Q: The target is a peptidylprolyl isomerase, or one domain of it: MKISKNSVVTLSYRVVDKKGNPLDTGDEPLVYLHGGYGDIFAKVEKALEGKSVGDEVEVTLLAKESFGEFDENLIVTQPRSEFDEHIHEGEQFEEIIEDELSGEEESIIYLVKEVTPEHVVLDGNHPFAGTDVVFHAVVADVRKANKEEIECQYAR
The starting design is a 68-residue minibinder: PRRRIRKITAEDLLEELIEGLEEGKLTEAETRRIVNRIIMRLFVAGESSLSLEVELKKLKKEVIRRLR

The two are predicted to dock like this:
């Protein structure tokens, strides 16, 4: 059975950087609904079209085609006095921005990257932001989606 | 706009989602925000993978579908 629109595809996969360093070892299989439903990177989905069980793909992805480009605006430096004296690298904070007129909220999750006597540096980027990657996969299974999966637009 | 920064855990966000769903008070927009916060919390902690990200996207689709 070849992968086509409304196939449910199971991949054994891994992700590395351009130097071959592991980024994601793929400890669990990746299961997605094929056909432009947005569950996997578009370039990977294109490479899988027409493949069958046992076929392999190797797809080079720019940062903008995968985990996103690094956004320097998501690096925020705040005065040390804004934080608890026990703050440490690796703690996570949520910035909540509320529009007082509409009451709508937006949220950014930050990781503490640096703590100095004067400043705390927060980083809201995806861990792999700005990294070009290579996606490796073997097609482990291909089946047709059932009616419910097509209606829900994701593999169950 | 008011801005506030607070320490957050994945358990806090999951509990917020479960309680909101049980009370029947979450909008689609509120649900999307909570699920996206959970996804980002797991990624920032280094506790995620691409396969888990795909499963969380599926969960988001299902929760939103049930609210409609």
């Amino acid at each position: 059975m070849k992968i086509s629109k409304n196939s449910v595809v199971t991949l054994s996969y891994r992700v590395v950087d351009k130097k071959g360093n592991p980024l994601d070892t793929g400890d669990e299989p990746l299961v997605y609904l094929h056909g432009g439903y947005g569950d996997i990177f578009a370039k990977v989905e294109k490479a899988l079209e027409g493949k069958s069980v046992g076929d392999e793909v190797e797809v080079t992805l720019l940062a903008k085609e995968s985990f996103g480009e690094f956004d320097e605006n998501l690096i925020v430096t705040q005065p040390r006095s804004e934080f608890d004296e026990h703050i440490h690298e690796g703690e996570q904070f949520e910035e909540i921005i509320e529009d007082e007129l509409s009451g709508e909220e937006e949220s950014i999750i930050y990781l503490v990257k640096e703590v100095t006597p004067e400043h705390v540096v927060l980083d809201g980027n995806h861990p792999f932001a700005g990294t070009d990657v290579v996606f490796h996969a073997v097609v482990a299974d291909v089946r047709k989606a059932n009616k419910e999966e097509i209606e829900c637009q994701y593999a169950r | 706009p008011r801005r506030r920064i607070r320490k957050i855990t994945a358990e806090d966000l999951l509990e917020e989602l479960i309680e909101g769903l049980e009370e029947g008070k979450l909008t689609e927009a509120e649900t999307r925000r909570i699920v996206n916060r959970i996804i980002m919390r797991l990624f920032v902690a280094g506790e995620s993978s691409l396969s888990l990200e795909v499963e969380l996207k599926k969960l988001k689709k299902e929760v939103i579908r049930r609210l409609r």
Where do they meet?

A: The binder's first strand pairs with the target strand around E94 to E98. Its second helix lies across target Q92, I109 and H126, and its third runs from target Y13 and F41 toward Y154. The structures and binding effects here, however plausible, are computed predictions rather than measurements.

Q: True or false: the F43→W design is predicted to outperform the starting design in binding.

A: True, by a wide margin. In the binder's second helix, phenylalanine rests against target H126. Tryptophan keeps that contact and also reaches F67, P127 and F128, so its larger ring probably covers this patch of target loops better. A few contacts elsewhere go, including binder R2's salt bridge to target E98, but W43 is carried forward.

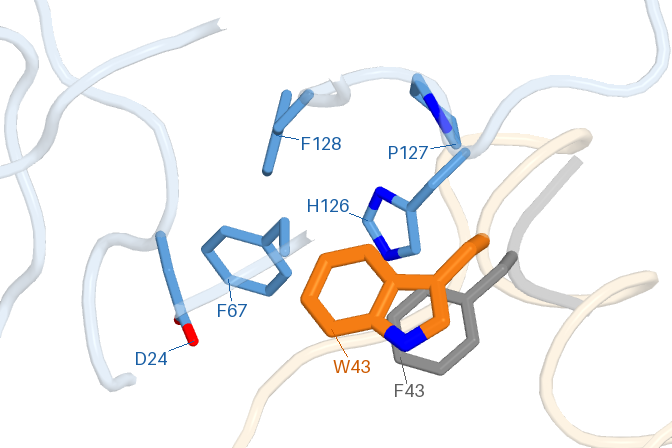
F43→W, with the old side chain gray, the new one orange, and target residues including F67, H126, P127 and F128 blue. Each close-up shows one of several predicted models, with close polar atoms joined by dashes; the discussion ignores those that don't recur across predictions.

Q: Explain how K7→M/W43→M changes predicted binding.

A: It erodes it severely. On the binder's strand, M7 still touches target F93 but loses lysine's salt bridge to E91. M43 only grazes target H126 and P127, giving up tryptophan's broad packing. Losing the ring is a likely cause, though the mutations are not separated. K7 and W43 stay.

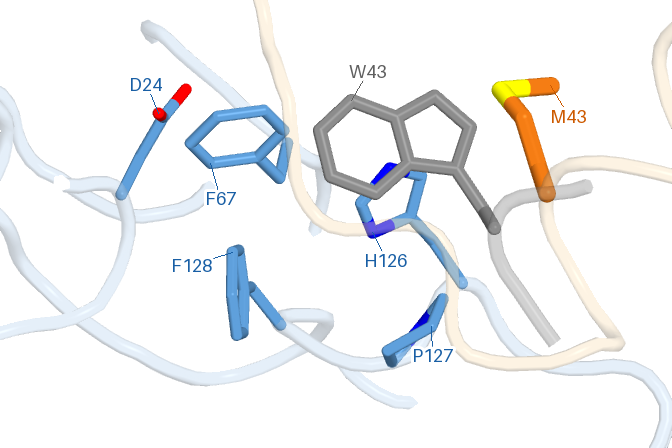
W43→M beside target F67, H126, P127 and F128.

Q: Does L50→H/V54→E outperform the best design so far?

A: No, it is predicted to bind far worse and is dropped. In the binder's third helix, L50 nestles among target Y13, F41, F67 and F135, while V54 lies against target L30 and D39. The mutant cannot be placed reliably, so its contacts are unknown. Polar histidine may suit the aromatic pocket poorly, and glutamate may repel D39.

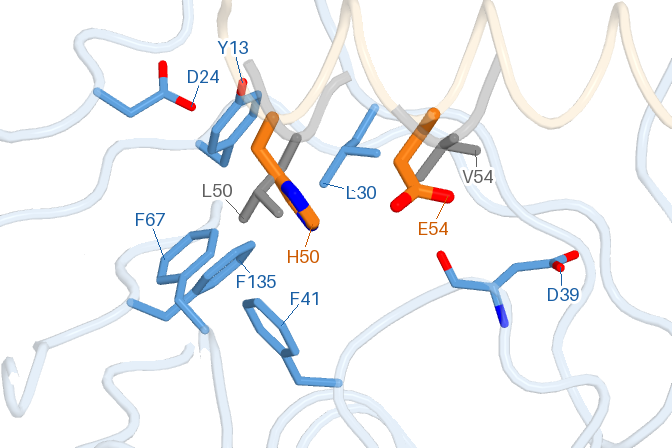
L50→H/V54→E among target Y13, L30, D39, F41, F67 and F135.

Q: True or false: R3→K would beat the best design so far in predicted binding.

A: False, the two would tie. Lysine keeps this strand position's salt bridge and packing with target E95, while losing arginine's contact with target I97. That contact seems dispensable, but with no gain, R3 stays.

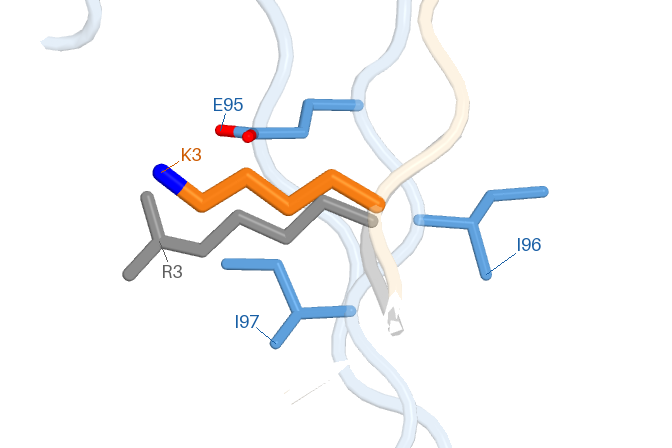
R3→K near target E95, I96 and I97.

Q: Briefly, what does R4→N/E62→G do to binding?

A: It leaves predicted binding about as is. Binder N4 loses the salt bridge to target E105 but keeps the backbone hydrogen bond with I96. In the third helix, G62 gives up glutamate's hydrogen bond and most of its packing with target Y154. New contacts elsewhere, such as binder I5 against target L122, may compensate. Neither mutation is kept.

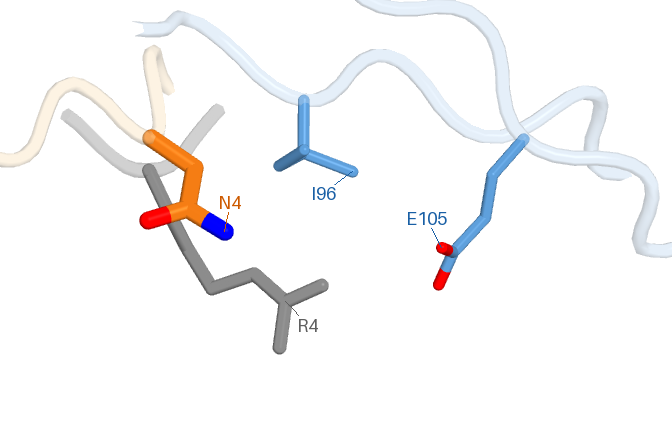
R4→N with target I96 and E105.

Q: Is I8→V/R37→A expected to bind better than the best design so far?

A: Yes, it outperforms. Just past the binder's strand, V8 holds the same backbone hydrogen bond with target Q92 and packing on F93 and E94 as isoleucine. In the second helix, A37 touches target I109, replacing arginine's salt bridge to E94 and contact with S107. Binder R33 now pairs with E94, while binder S51 loses hydrogen bonds. Smaller side chains may let the surfaces settle together, but neither earns the credit alone. Both are carried forward.

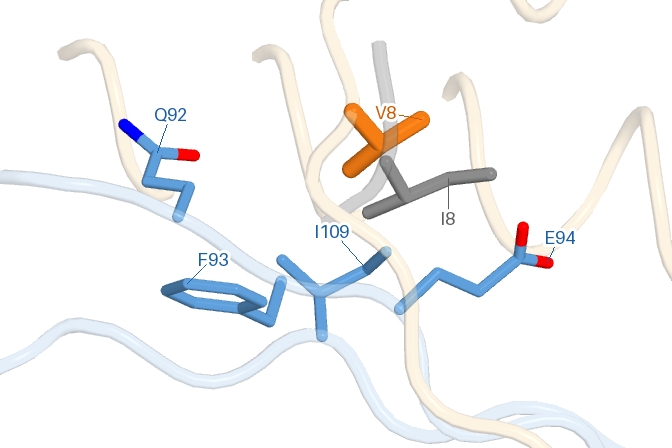
I8→V beside target Q92, F93, E94 and I109.

Q: True or false: E30→D/S49→V would improve on the best design so far.

A: False, it is predicted to bind much worse. Binder E30, in the second helix, sits near the like-charged target E105, whereas D30 makes no lasting contact. In a binder loop, S49 only brushes target Y13 and D24, and V49 gains a backbone hydrogen bond to D24. These local changes do not explain the drop, though farther away binder R2 and R3 lose contacts with target E98, E100 and I97. The pair is set aside.

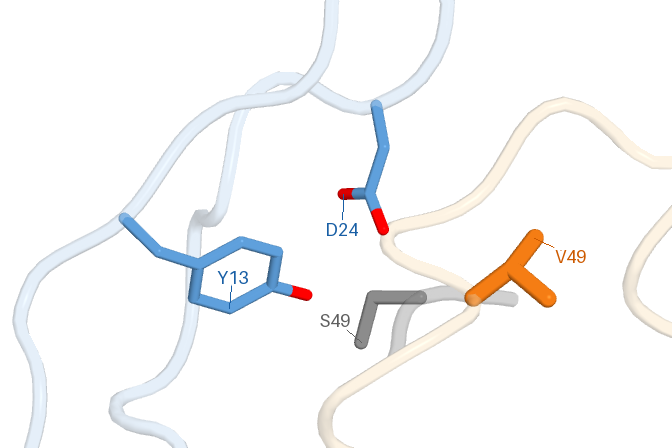
S49→V near target Y13 and D24.

Q: How does E30→T/R41→A change binding?

A: It boosts predicted binding. Both positions lie in the binder's second helix. T30 hydrogen-bonds to target E105, plausibly relieving the repulsion between glutamates. A41 gives up arginine's side-chain contacts with target Q92 and bonds to it through the backbone. The gain belongs to the pair, and both join the best design so far.

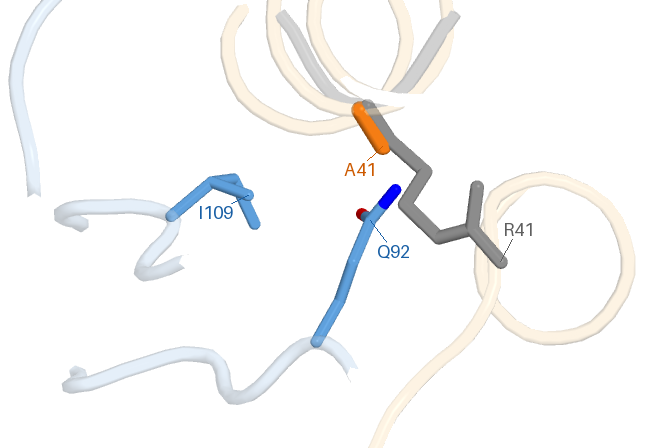
R41→A with target Q92 and I109.

Q: Does M40→E/A41→S outperform that design at binding?

A: No, they are predicted to perform alike. In the second helix, binder M40 touches target I109 and H126; E40 loses H126 but adds a hydrogen bond to I109's backbone. Binder S41 adds a side-chain hydrogen bond to target Q92 and contact with I109. The cost of taking polar groups out of water may cancel the new bonds. M40 and A41 remain.

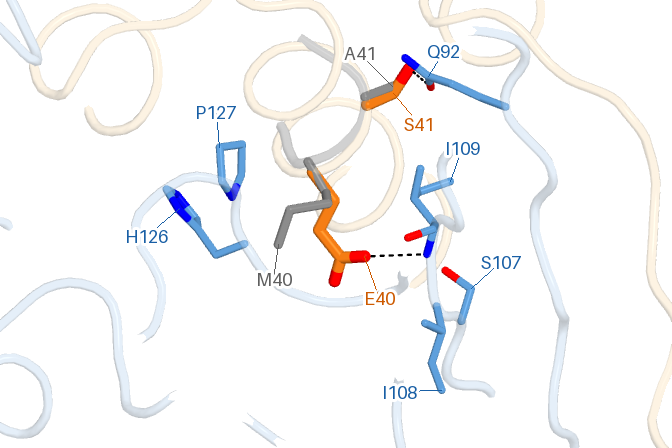
M40→E/A41→S near target Q92, I109 and H126.

Q: True or false: K7→R/E55→A would outdo the best design so far in modelled binding.

A: False, they would come out level. On the binder's strand, R7 keeps lysine's contacts with target E91 and F93 and adds a salt bridge to D84. In the third helix, E55 only skims target V31, and A55 has no stable contact. Surface salt bridges often add little because water competes for the charges, which may apply here. Neither is adopted.

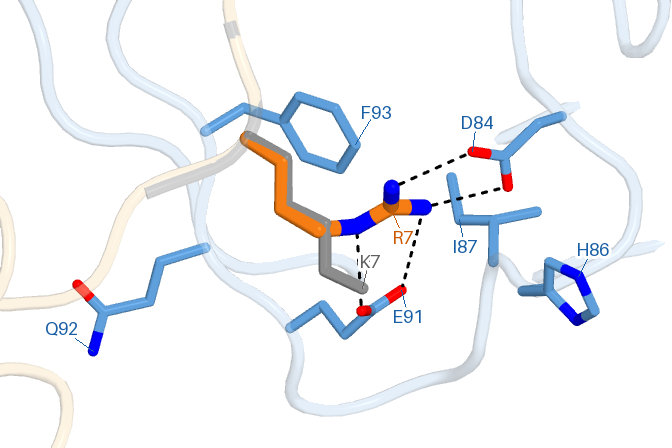
K7→R among target D84, E91 and F93.

Q: Explain briefly how E62→D affects binding.

A: Predicted binding is essentially unchanged. The shorter acid in the binder's third helix still hydrogen-bonds to target Y154 and rests against it, so either length appears to serve. E62 stays.

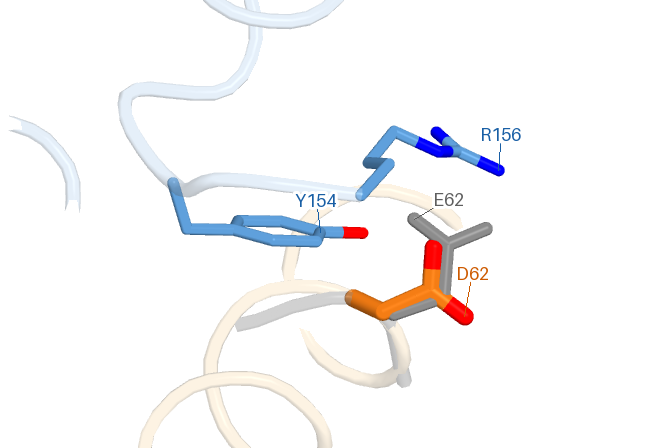
E62→D beside target Y154 and R156.

Q: Does A41→T/K61→L bind better than the best design so far?

A: No, the predictions are about equal. Binder T41 keeps the backbone bond to target Q92 and adds contact with I109. In the third helix, L61 still lies against target Y154 but loses lysine's salt bridge to D39 and hydrogen bond to Q153's backbone. The effects may offset each other, or both may be small. Neither mutation is retained.

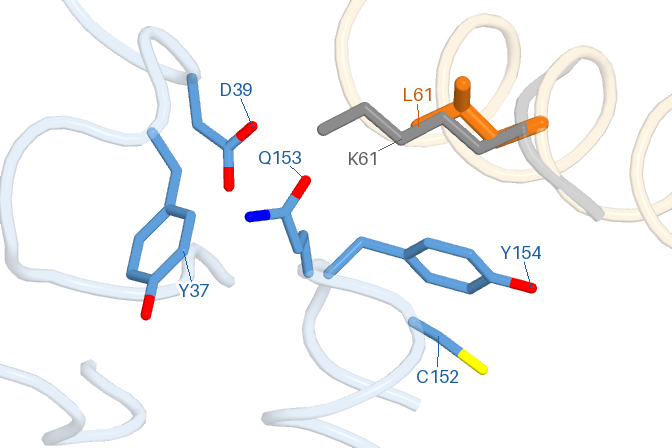
K61→L near target D39, Q153 and Y154.

Q: True or false: R4→Y is predicted to outperform the best design so far.

A: False, it ties. Like arginine, tyrosine pairs its backbone with target I96 and leans on that residue. Together with the earlier asparagine, this suggests that the backbone matters more than the side chain at this strand position. R4 stays.

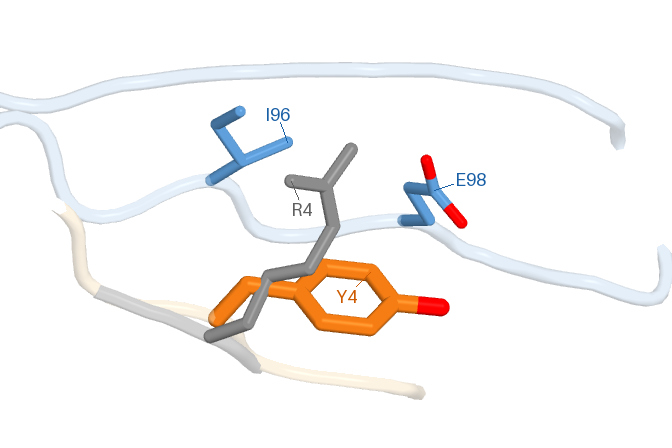
R4→Y with target I96 and E98.

Q: In short, how does P1→M/T30→K alter binding?

A: It leaves computed binding much the same. At the binder's tip, proline hardly reaches target I97 and E98, while methionine lies against I97 and D99. Binder K30 swaps threonine's hydrogen bond to target E105 for a salt bridge. Avoiding a negative charge there may matter more than supplying a positive one. P1 and T30 remain.

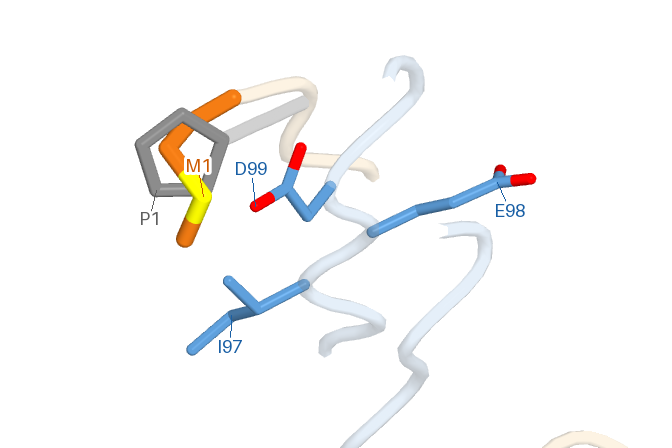
P1→M beside target I97, E98 and D99.

Q: Does I5→N/V54→H surpass the best design so far?

A: No, they are expected to bind similarly. On the binder's strand, N5 keeps contact with target E95 but loses F93. Binder H54 trades valine's contact with target L30 for Y32, stays against D39, and hydrogen-bonds to D39 and V31's backbone. Farther along that helix, binder K61 and E62 shed some contact, so gains and losses may balance. Neither is carried forward.

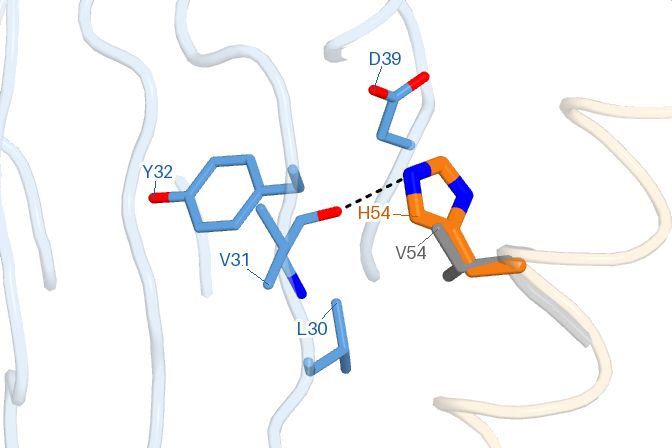
V54→H among target L30, V31, Y32 and D39.

Q: True or false: R65→V would bind better than the best design so far.

A: False, the prediction is a tie. Near the end of the third helix, either side chain touches target C152, so the charge seems unnecessary. Binder E62 loses its hydrogen bond to target Y154 at no evident cost. R65 stays.

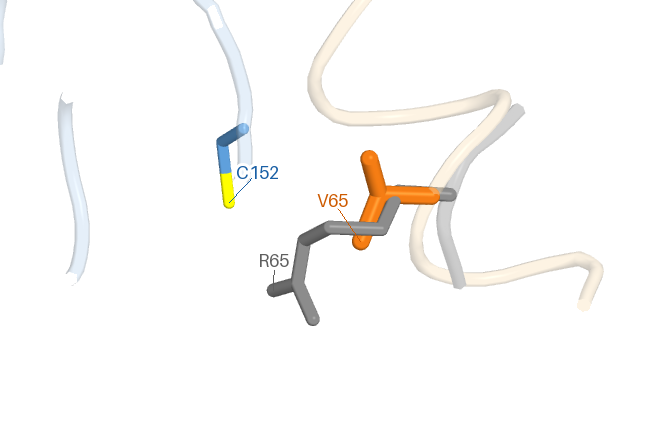
R65→V next to target C152.

Q: Sum up how V8→F changes binding.

A: It weakens predicted binding. Phenylalanine in this binder loop touches target Q92 and I109 as well as F93 and E94, but valine's backbone hydrogen bond with Q92 disappears. Isoleucine also makes that bond, so the bulky ring probably pushes the backbone out of line. V8 stays.

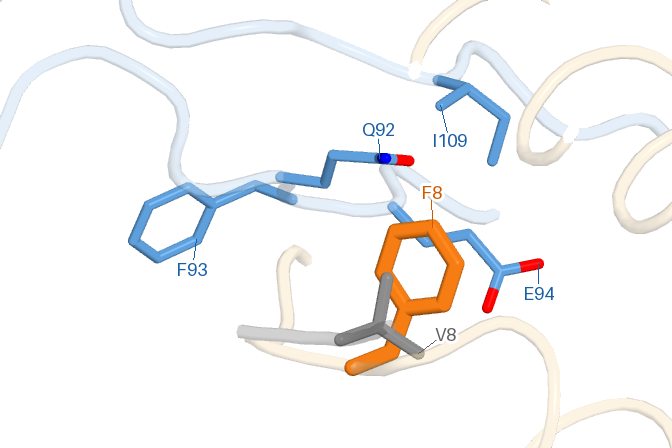
V8→F beside target Q92, F93, E94 and I109.

Q: Which design is best overall?

A: The one combining F43→W, I8→V/R37→A and E30→T/R41→A: PRRRIRKVTAEDLLEELIEGLEEGKLTEATTRRIVNAIIMALWVAGESSLSLEVELKKLKKEVIRRLR
It is predicted to bind far better than the start, and its interface is modelled with confidence.

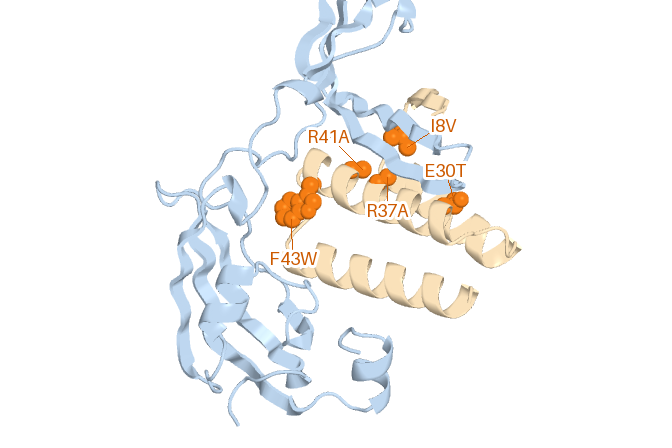
The final complex, with the target pale blue, the binder pale orange, and side chains that differ from the start as orange spheres.

Q: What does this target want from a binder?

A: The predictions favor a large aromatic ring at binder position 43, where tryptophan meets target F67, H126, P127 and F128 and gives the only gain traced to a single mutation. They also appear to favor hydrophobic L50 in the target's aromatic pocket, and backbone pairing from binder R2 to V8 along target E98 to Q92, with a branched aliphatic residue rather than phenylalanine at 8.

In the binder's second helix, they favor small residues at 37 and 41 and a neutral or positive hydrogen-bond donor at 30, facing target E105, though this evidence comes from paired mutations. Binder positions 3, 4, 62 and 65 tolerate the substitutions tried, and extra polar contacts often bring no net gain. The combinations to avoid, on these predictions, are K7→M/W43→M, L50→H/V54→E and E30→D/S49→V.